Designing a nanobody against the immunity protein Imm1

The target is Imm1, the immunity protein of a predicted polymorphic toxin system from Pseudonocardiaceae. The binding site combines a helical surface with neighboring loops and offers both hydrophobic and charged side chains. Every structure and every effect on binding described here comes from computational prediction, not from an experiment.

Target sequence: MKTAAAGLLADGGADLRSLPLDLDLVDLLRTANAQRPKQAWTFYLDPSDRLAPSLTVGLNGPKGFVRWWTGKATLRPEMATLTGEYVDYWSGGHHFQSDIGEEVPAEYVFAVVVEFVATHRRPAWLRWEDNAA

Starting nanobody, 117 residues: QVQLVESGGGLVQAGDSLRLSCAASGRTSNLLLMGWFRQAPGKERERVASIFVLSGRTDYADSVKGRFTISRDNAKRTLYLQMNTLKPEDTAVYYCAALSPNGNLYWGQGTQVTVSS

Backbone model:
Amino acid sequence: MKTAAAGLLADGGADLRSLPLDLDLVDLLRTANAQRPKQAWTFYLDPSDRLAPSLTVGLNGPKGFVRWWTGKATLRPEMATLTGEYVDYWSGGHHFQSDIGEEVPAEYVFAVVVEFVATHRRPAWLRWEDNAA
Amino acid sequence: QVQLVESGGGLVQAGDSLRLSCAASGRTSNLLLMGWFRQAPGKERERVASIFVLSGRTDYADSVKGRFTISRDNAKRTLYLQMNTLKPEDTAVYYCAALSPNGNLYWGQGTQVTVSS
Repeated sequence: MKTAAAGLLADGGADLRSLPLDLDLVDLLRTANAQRPKQAWTFYLDPSDRLAPSLTVGLNGPKGFVRWWTGKATLRPEMATLTGEYVDYWSGGHHFQSDIGEEVPAEYVFAVVVEFVATHRRPAWLRWEDNAA
Repeated sequence: QVQLVESGGGLVQAGDSLRLSCAASGRTSNLLLMGWFRQAPGKERERVASIFVLSGRTDYADSVKGRFTISRDNAKRTLYLQMNTLKPEDTAVYYCAALSPNGNLYWGQGTQVTVSS
């Protein structure tokens, strides 16, 4: 069960339709984060449709990031800390950087992921950058 | 299953204070996050304040920071929003919300807050 669940995220992403209904996704992500920080994943509503929304998240110990794909643009949380460092992450064999100031506390990452997986809608708990005036 | 019921809304003058309450019932023991949202006429619903149940970390919209305080009484299963120095732009329907570990998002019915100048 934990071994099979760990395999669901090995490719750096998951199709929401293929996730087990009783999956403890928070526990899975906490375990992955504890084993190897700076990992990132994308959760797709439809991986074959580039216009379908998706959620990309990363975890880096007590911090992480979230990005929302609207079908036209990538949105980031308005609450970003604006720190002065880029952070390198790893997703499915690929290495990339977060933007400066993009990292948020990890508990926001967990909250955002569970909401998206359950509702298939843009998470409501964050103010996204398109909500600013 | 979680049920949320807000109270404490009303009509006040600019500069006044109000305290909103949200009574939570049902399976509340494992909630991840609770908070207050508001929706003014013609605008999208926006997060006002949130509190993580286990860590106690709070977060506020910039427009209310320093004026509003979110708190929770674990024993009473009640979430509060203390709103000080109210402004006409705070006029909205205020909603209590909660997020469970399995991603369920619960909303209260809302309580109207009206601030006249």

Residues are numbered sequentially along each chain, without an antibody numbering scheme. In the starting model, nanobody residues L33, F37, R47, S50, A97, L99 and L105 surround target W125, and R47 also hydrogen-bonds to its backbone. The CDR2 loop lies against target P105, E107 and Y108. Each step makes one or two replacements in the template, meaning the best design so far, and is judged against it. Replacements are always in the nanobody.

Step 1. L32D in CDR1 is combined with D59N in CDR2. The leucine only grazes target V114, while the aspartate packs against target Y108 and hydrogen-bonds to it. Predicted binding is sharply reduced, and the pair is discarded. No reliable binding pose emerges. A charge near a hydrophobic surface could be costly, as could an altered hydrogen bond to the tyrosine, but the two cannot be separated.

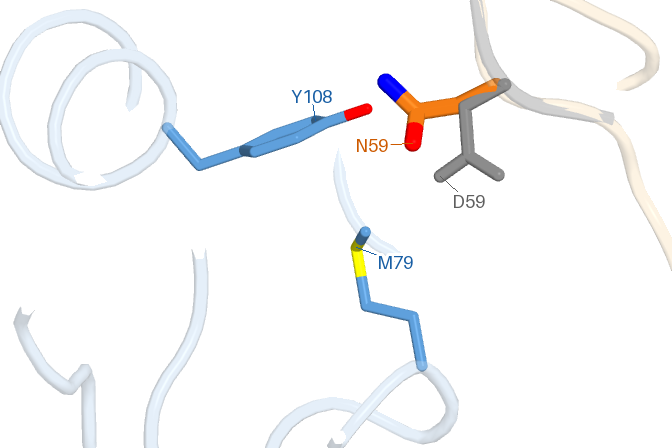
D59N overlaid on the template's pose near target M79 and Y108, with the old side chain in gray, the new one in orange and target residues in blue. Here and below, any dashes link polar atoms that lie close in one sampled model; only those that persist from model to model count as bonds in the text.

Step 2. L32I is paired with F52Y in CDR2. L32 lies at the edge of target V114, and the F52 ring rests on target E107 and Y108. Together they are computed to be strongly unfavorable, and neither is kept. The model cannot place this variant with confidence. Both changes are chemically modest, which suggests that this region has little room for a shifted branch, an added hydroxyl, or both.

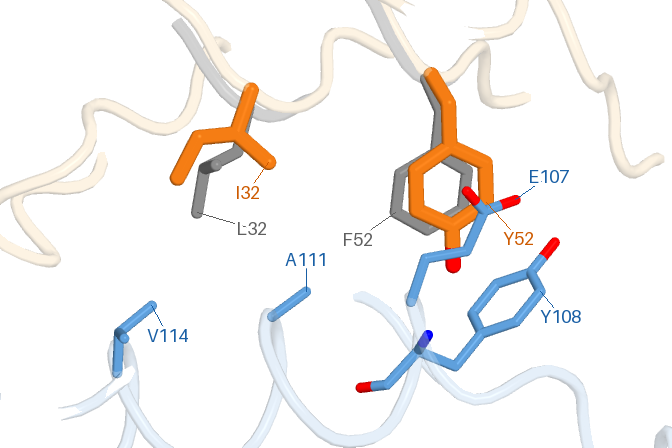
F52Y and L32I overlaid on the template's pose, with target E107, Y108, A111 and V114.

Step 3. G103E adds an acidic side chain in CDR3, where glycine makes only faint contact with target V114, E115, A118 and T119. The replacement is predicted to be harmless but no better, so the template stands. E103 packs against target V114 and V117. Elsewhere, nanobody L32 reaches target F110, P101 reaches target V26, and D62 forms a salt bridge with target R127. There is evidently room at 103, though the cost of placing a carboxylate beside valines may cancel the added contact.

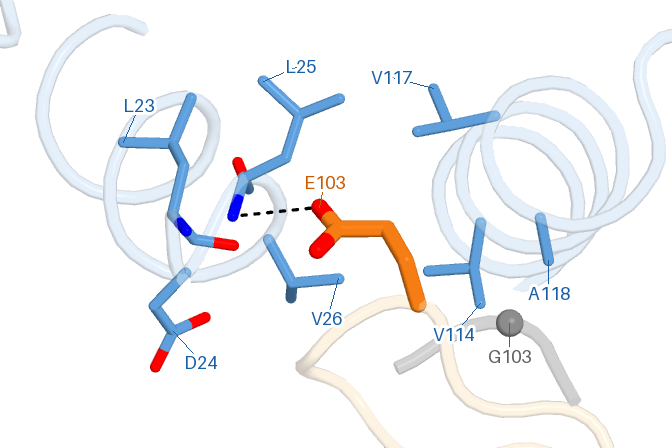
G103E with target L23 to V26, V114, V117 and A118.

Step 4. G35R in CDR1 accompanies S55R in CDR2. The glycine sits just within reach of target W125, and the serine hydrogen-bonds to target E107. The modelled interface deteriorates severely, leaving no dependable pose, and both are dropped. Arginine at 35 may crowd the space around the tryptophan, but the simultaneous change at 55 leaves the cause open.

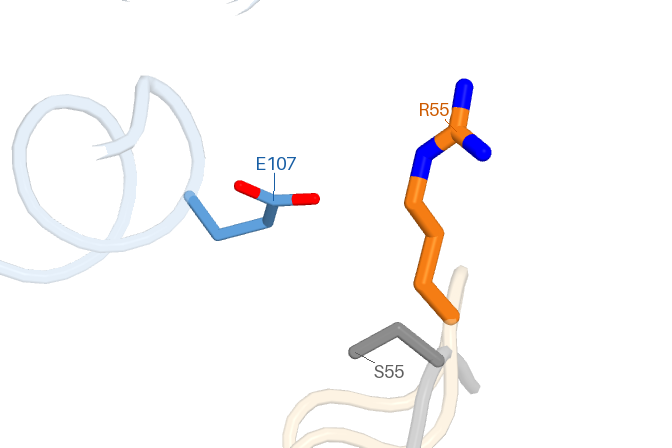
S55R beside target E107.

Step 5. F52I and L99G shrink two hydrophobic side chains. F52 covers target E107 and Y108, while L99 in CDR3 contacts target A111, V114, E115 and W125. This combination is predicted to be very harmful and is set aside. The complex has no trustworthy pose, plausibly because so much packing surface is removed at once.

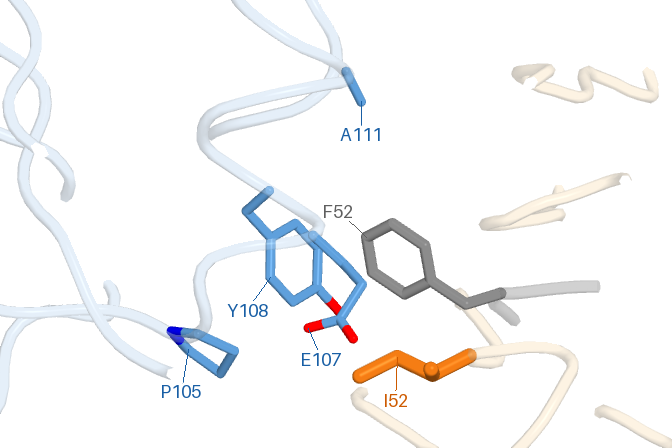
F52I with target P105, E107, Y108 and A111.

Step 6. L54E in CDR2 is made together with A98I in CDR3. L54 has no consistent target contact, and A98 merely brushes target W125. Predicted binding is improved, and this variant becomes the template. E54 comes marginally into contact with target R30, while I98 still only brushes the tryptophan. Attraction between glutamate and arginine might contribute, but such weak contacts do not explain the gain.

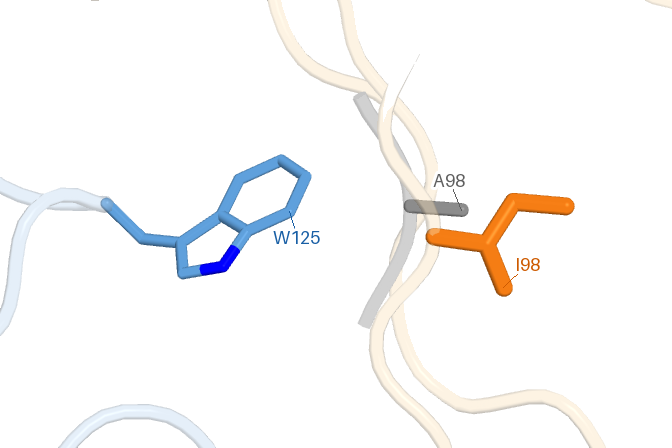
A98I near target W125.

Step 7. A97R puts a long, basic side chain in CDR3, where alanine packs on target W125. The change is computed to be favorable and is carried forward. R97 forms a salt bridge with target E115. Nanobody S50, L99 and L105 lose their packing on target W125, while F52 gains it; R57 now packs on target Y108, and P101 on target V26. The charge pair and new packing appear to outweigh the losses.

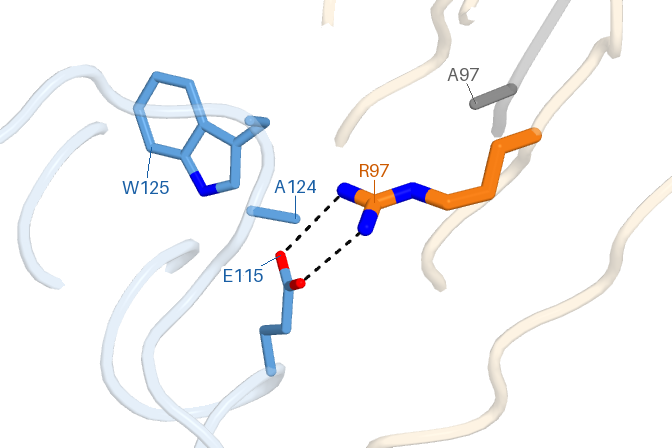
A97R with target E115, A124 and W125.

Step 8. N102R alters a CDR3 asparagine that lightly touches target D22, L23 and D24. The modelled interface improves, and the arginine joins the template. R102 makes salt bridges with both aspartates, hydrogen-bonds to the D22 backbone and packs against D24. Its length and positive charge probably suit this acidic loop better than a short, neutral amide does.

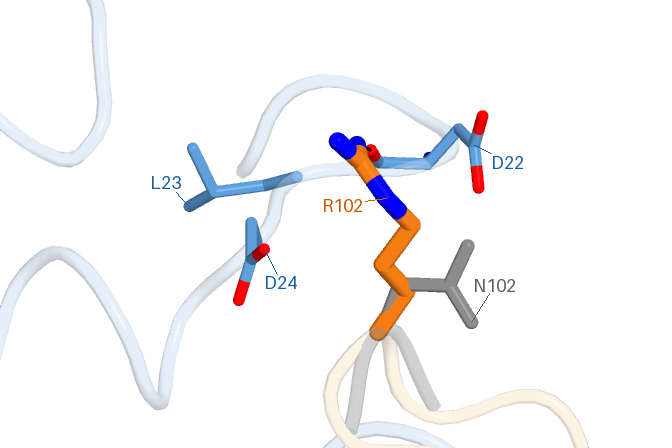
N102R with target D22, L23 and D24.

Step 9. R97Y and L99M are introduced together. R97 pairs with target E115, and L99 packs on target A111, V114 and E115. Predicted binding is reduced, so the template is retained. Y97 scarcely reaches E115, and M99 keeps only the A111 and V114 contacts. Nanobody L105 gains packing on target A118, but D62 loses a salt bridge with target R127. Weaker engagement of E115 may be part of the cost.

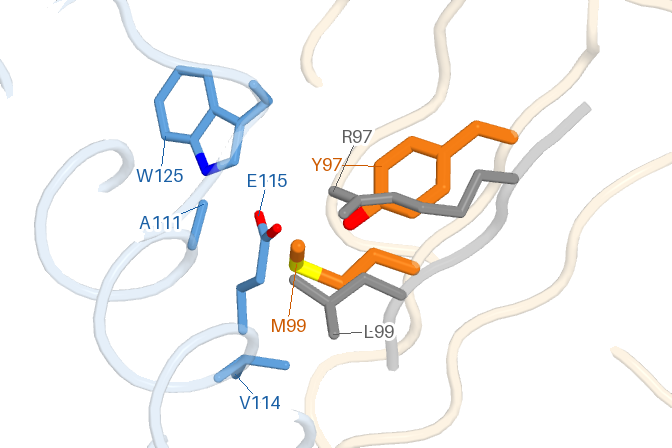
L99M and R97Y with target A111, V114, E115 and W125.

Step 10. S55R is made alone, replacing the serine that hydrogen-bonds to target E107. It is predicted to be harmful and is not adopted. R55 packs against the glutamate but forms neither a hydrogen bond nor a salt bridge with it. Opposite charges need suitable geometry, and the short serine seems better placed to meet this carboxylate.

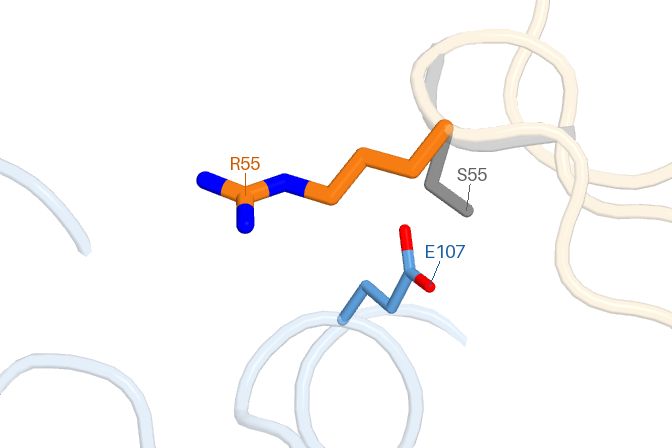
S55R next to target E107.

Step 11. R97Y, now on its own, replaces the arginine paired with target E115. The result is computed to be highly unfavorable, and R97 stays. The tyrosine makes only glancing contact with target W125. It gives up the salt bridge, and its rigid ring may fit poorly where a small alanine or flexible arginine can sit. Since step 9 fares less badly, L99M appears to soften the penalty.

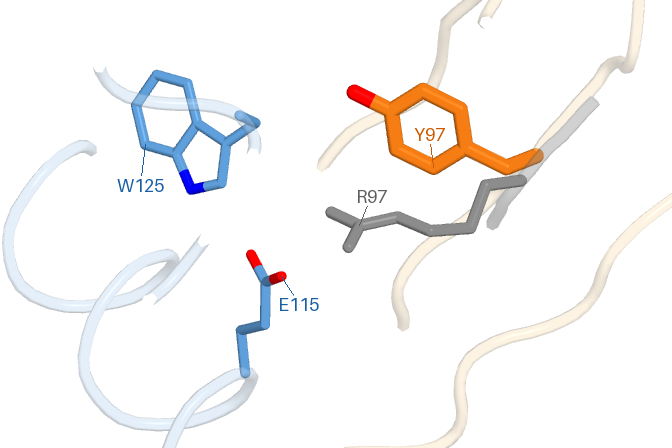
R97Y with target E115 and W125.

Step 12. F52M substitutes a flexible chain for the ring that now touches target E107, Y108, A111 and W125. The modelled interface deteriorates, and phenylalanine is retained. M52 touches the same residues, and nanobody L32 even gains packing on target V114, so the contacts alone do not account for the loss. A flat, rigid ring may simply fill this space better.

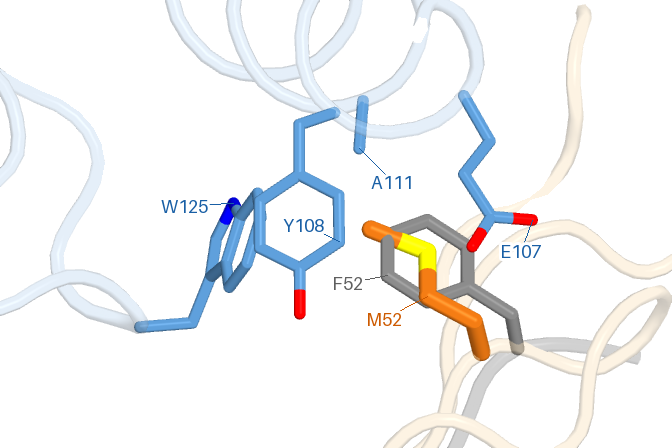
F52M with target E107, Y108, A111 and W125.

Step 13. L32I moves the branch point of a leucine that, in this template, packs on target F110 and A111. Predicted binding is reduced, and the template is unchanged. I32 keeps only the A111 contact. Nanobody F37 also loses its packing on target W125, and D59 loses both its packing and its hydrogen bond with target Y108. Branching nearer the backbone may shift the whole nanobody slightly, and could have contributed to the outcome of step 2.

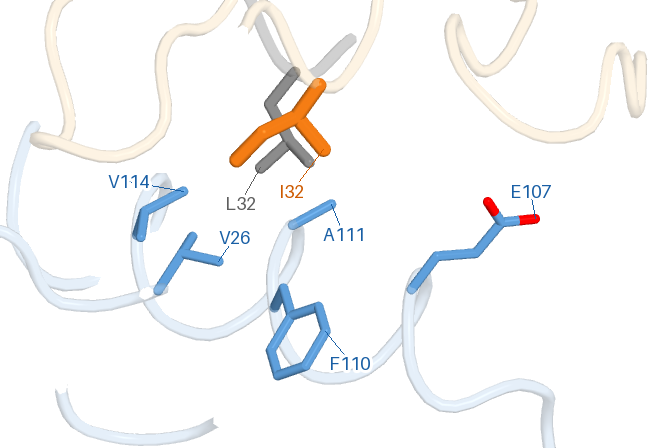
L32I with target V26, E107, F110, A111 and V114.

Step 14. G103S places a small polar side chain where glycine skims target V114 and A118. This is predicted to be helpful, and the variant becomes the template. S103 hydrogen-bonds to the backbone of target V114 and packs on V114, V117 and A118. Nanobody P101 gains a backbone hydrogen bond with target L25, and the S55 backbone gains one with target E107. These gains apparently outweigh nanobody E54 approaching the like-charged E107 and D59 losing its packing on target Y108. Serine may succeed by filling the gap without the charge that glutamate brings.

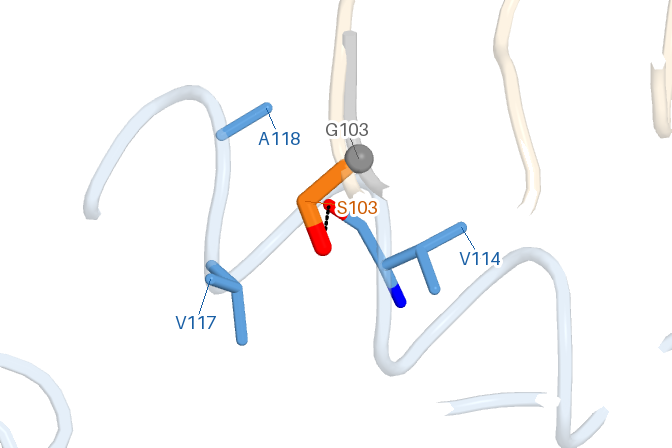
G103S with target V114, V117 and A118.

Step 15. S55A is combined with R102S. S55 hydrogen-bonds to target E107, while R102 packs along target D22 to D24 and pairs with both aspartates. The pair is computed to be unfavorable and is discarded. A55 hardly meets E107, and S102 only packs on D22. Nanobody D59 regains packing on target Y108 and E54 moves away from E107, but this seems too little to repay the polar bonds lost at the two positions.

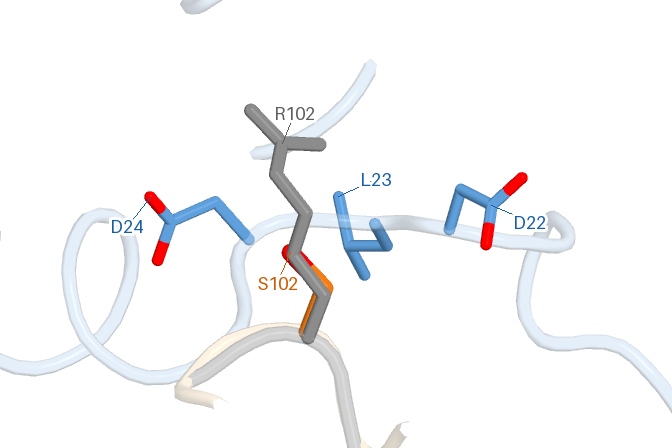
R102S with target D22, L23 and D24.

Step 16. R57H in CDR2 accompanies S103Y. R57 packs on target P105 and Y108 and forms a salt bridge with E107; S103 nestles against target V114, V117 and A118. Predicted binding is greatly reduced, so neither is kept. Y103 retains that packing, adds target L23 and L25, and hydrogen-bonds to the backbone of P20 and L23 instead of V114. H57, however, barely reaches E107. Nanobody D59 loses its hydrogen bond to target Y108, and S55 its backbone bond to E107. The loosened CDR2 is a plausible cause, although the bulky tyrosine may share responsibility.

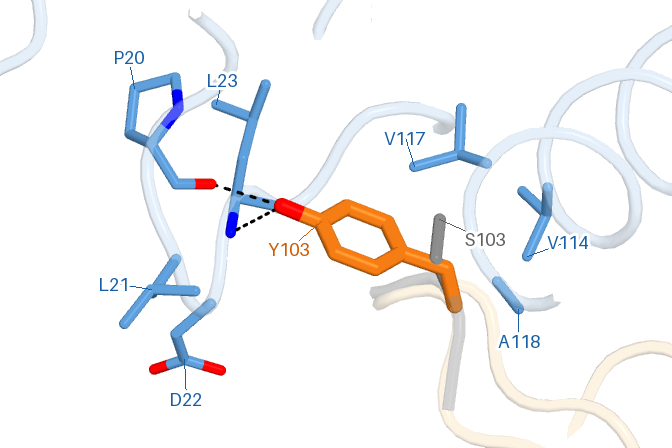
S103Y with target P20 to L23, V114, V117 and A118.

Step 17. I98A restores alanine at a position that has no stable target contact in the template. Predicted binding is essentially unchanged, and I98 remains. A98 makes no stable contact either. Nanobody E54 moves away from target E107 and S55 loses its backbone bond there, while R47 approaches the like-charged target R127. The indifference of position 98 suggests that L54E supplies the gain in step 6, though the template has changed since then.

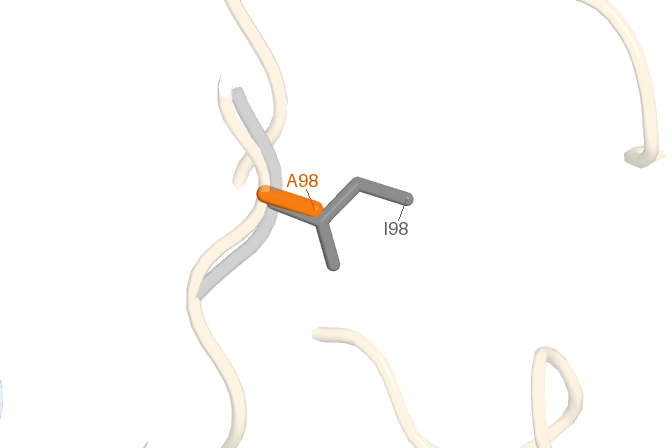
I98A, with no target residue close enough to be drawn.

Step 18. R97A and P101T are made together in CDR3. R97 holds the salt bridge with target E115, while P101 packs on target V26 and makes a backbone hydrogen bond with L25. The modelled interface improves, and both are adopted. T101 keeps those contacts and adds hydrogen bonds to target D24 and the V26 backbone. Unlike proline, threonine offers a hydroxyl and a backbone NH, which probably suit this stretch of the target. A97 gives up the salt bridge but packs on target W125, as nanobody S50 and L105 do again, while F52 leaves it. Nanobody D59 also regains packing on target Y108. Neither replacement can be credited alone.

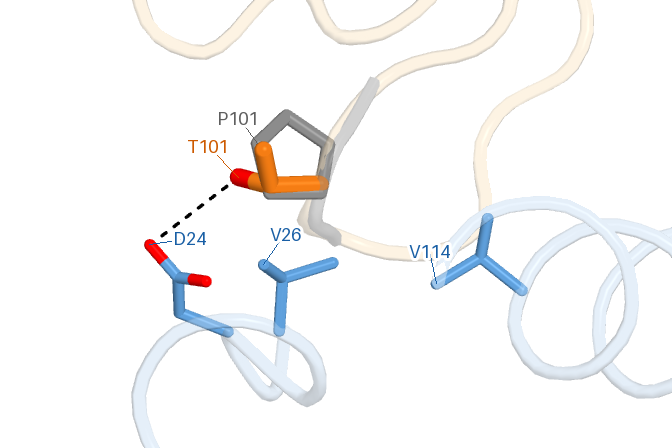
P101T with target D24, V26 and V114.

The design from step 18 is the best overall. It carries L54E, A98I, P101T, N102R and G103S, and its predicted binding is greatly improved over the start, with a confidently modelled interface.

Final nanobody: QVQLVESGGGLVQAGDSLRLSCAASGRTSNLLLMGWFRQAPGKERERVASIFVESGRTDYADSVKGRFTISRDNAKRTLYLQMNTLKPEDTAVYYCAILSTRSNLYWGQGTQVTVSS

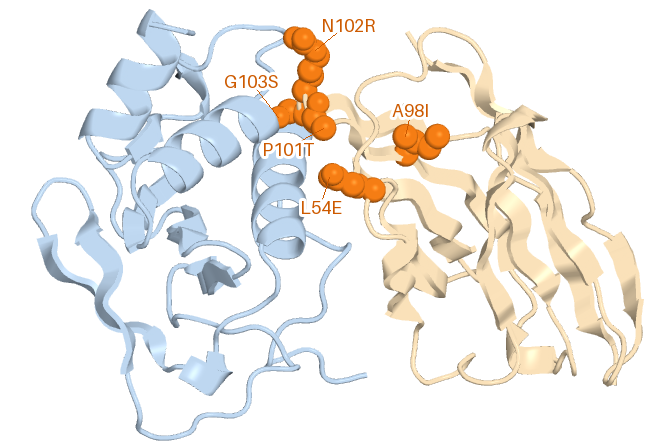
The final complex, with the target in pale blue, the nanobody in pale orange and side chains that differ from the start as orange spheres.

The predictions favor a nanobody that encloses target W125 with L33, F37, R47, S50, L99 and L105. Position 97 can either pack on that tryptophan as alanine or reach target E115 as arginine. Along the target helix, they favor leucine at 32 against F110 and A111, phenylalanine at 52 against E107, Y108 and A111, and a small, uncharged serine at 103 against V114 and V117.

Around this packing, the favored polar partners are nanobody S55 and R57 for target E107, D59 for target Y108, and E54, which forms a salt bridge with target R30 in the final model. The target stretch from D22 to V26 is best matched by arginine at 102 and, as far as a paired replacement can show, a hydrogen-bonding threonine at 101. Position 98 accepts alanine or isoleucine.

The predictions argue against tyrosine at 97, arginine at 55, and even the conservative changes L32I and F52M. Arginine at 35, aspartate at 32, glycine at 99, histidine at 57 and tyrosine at 103 also call for caution, though each appears only in an unfavorable pair.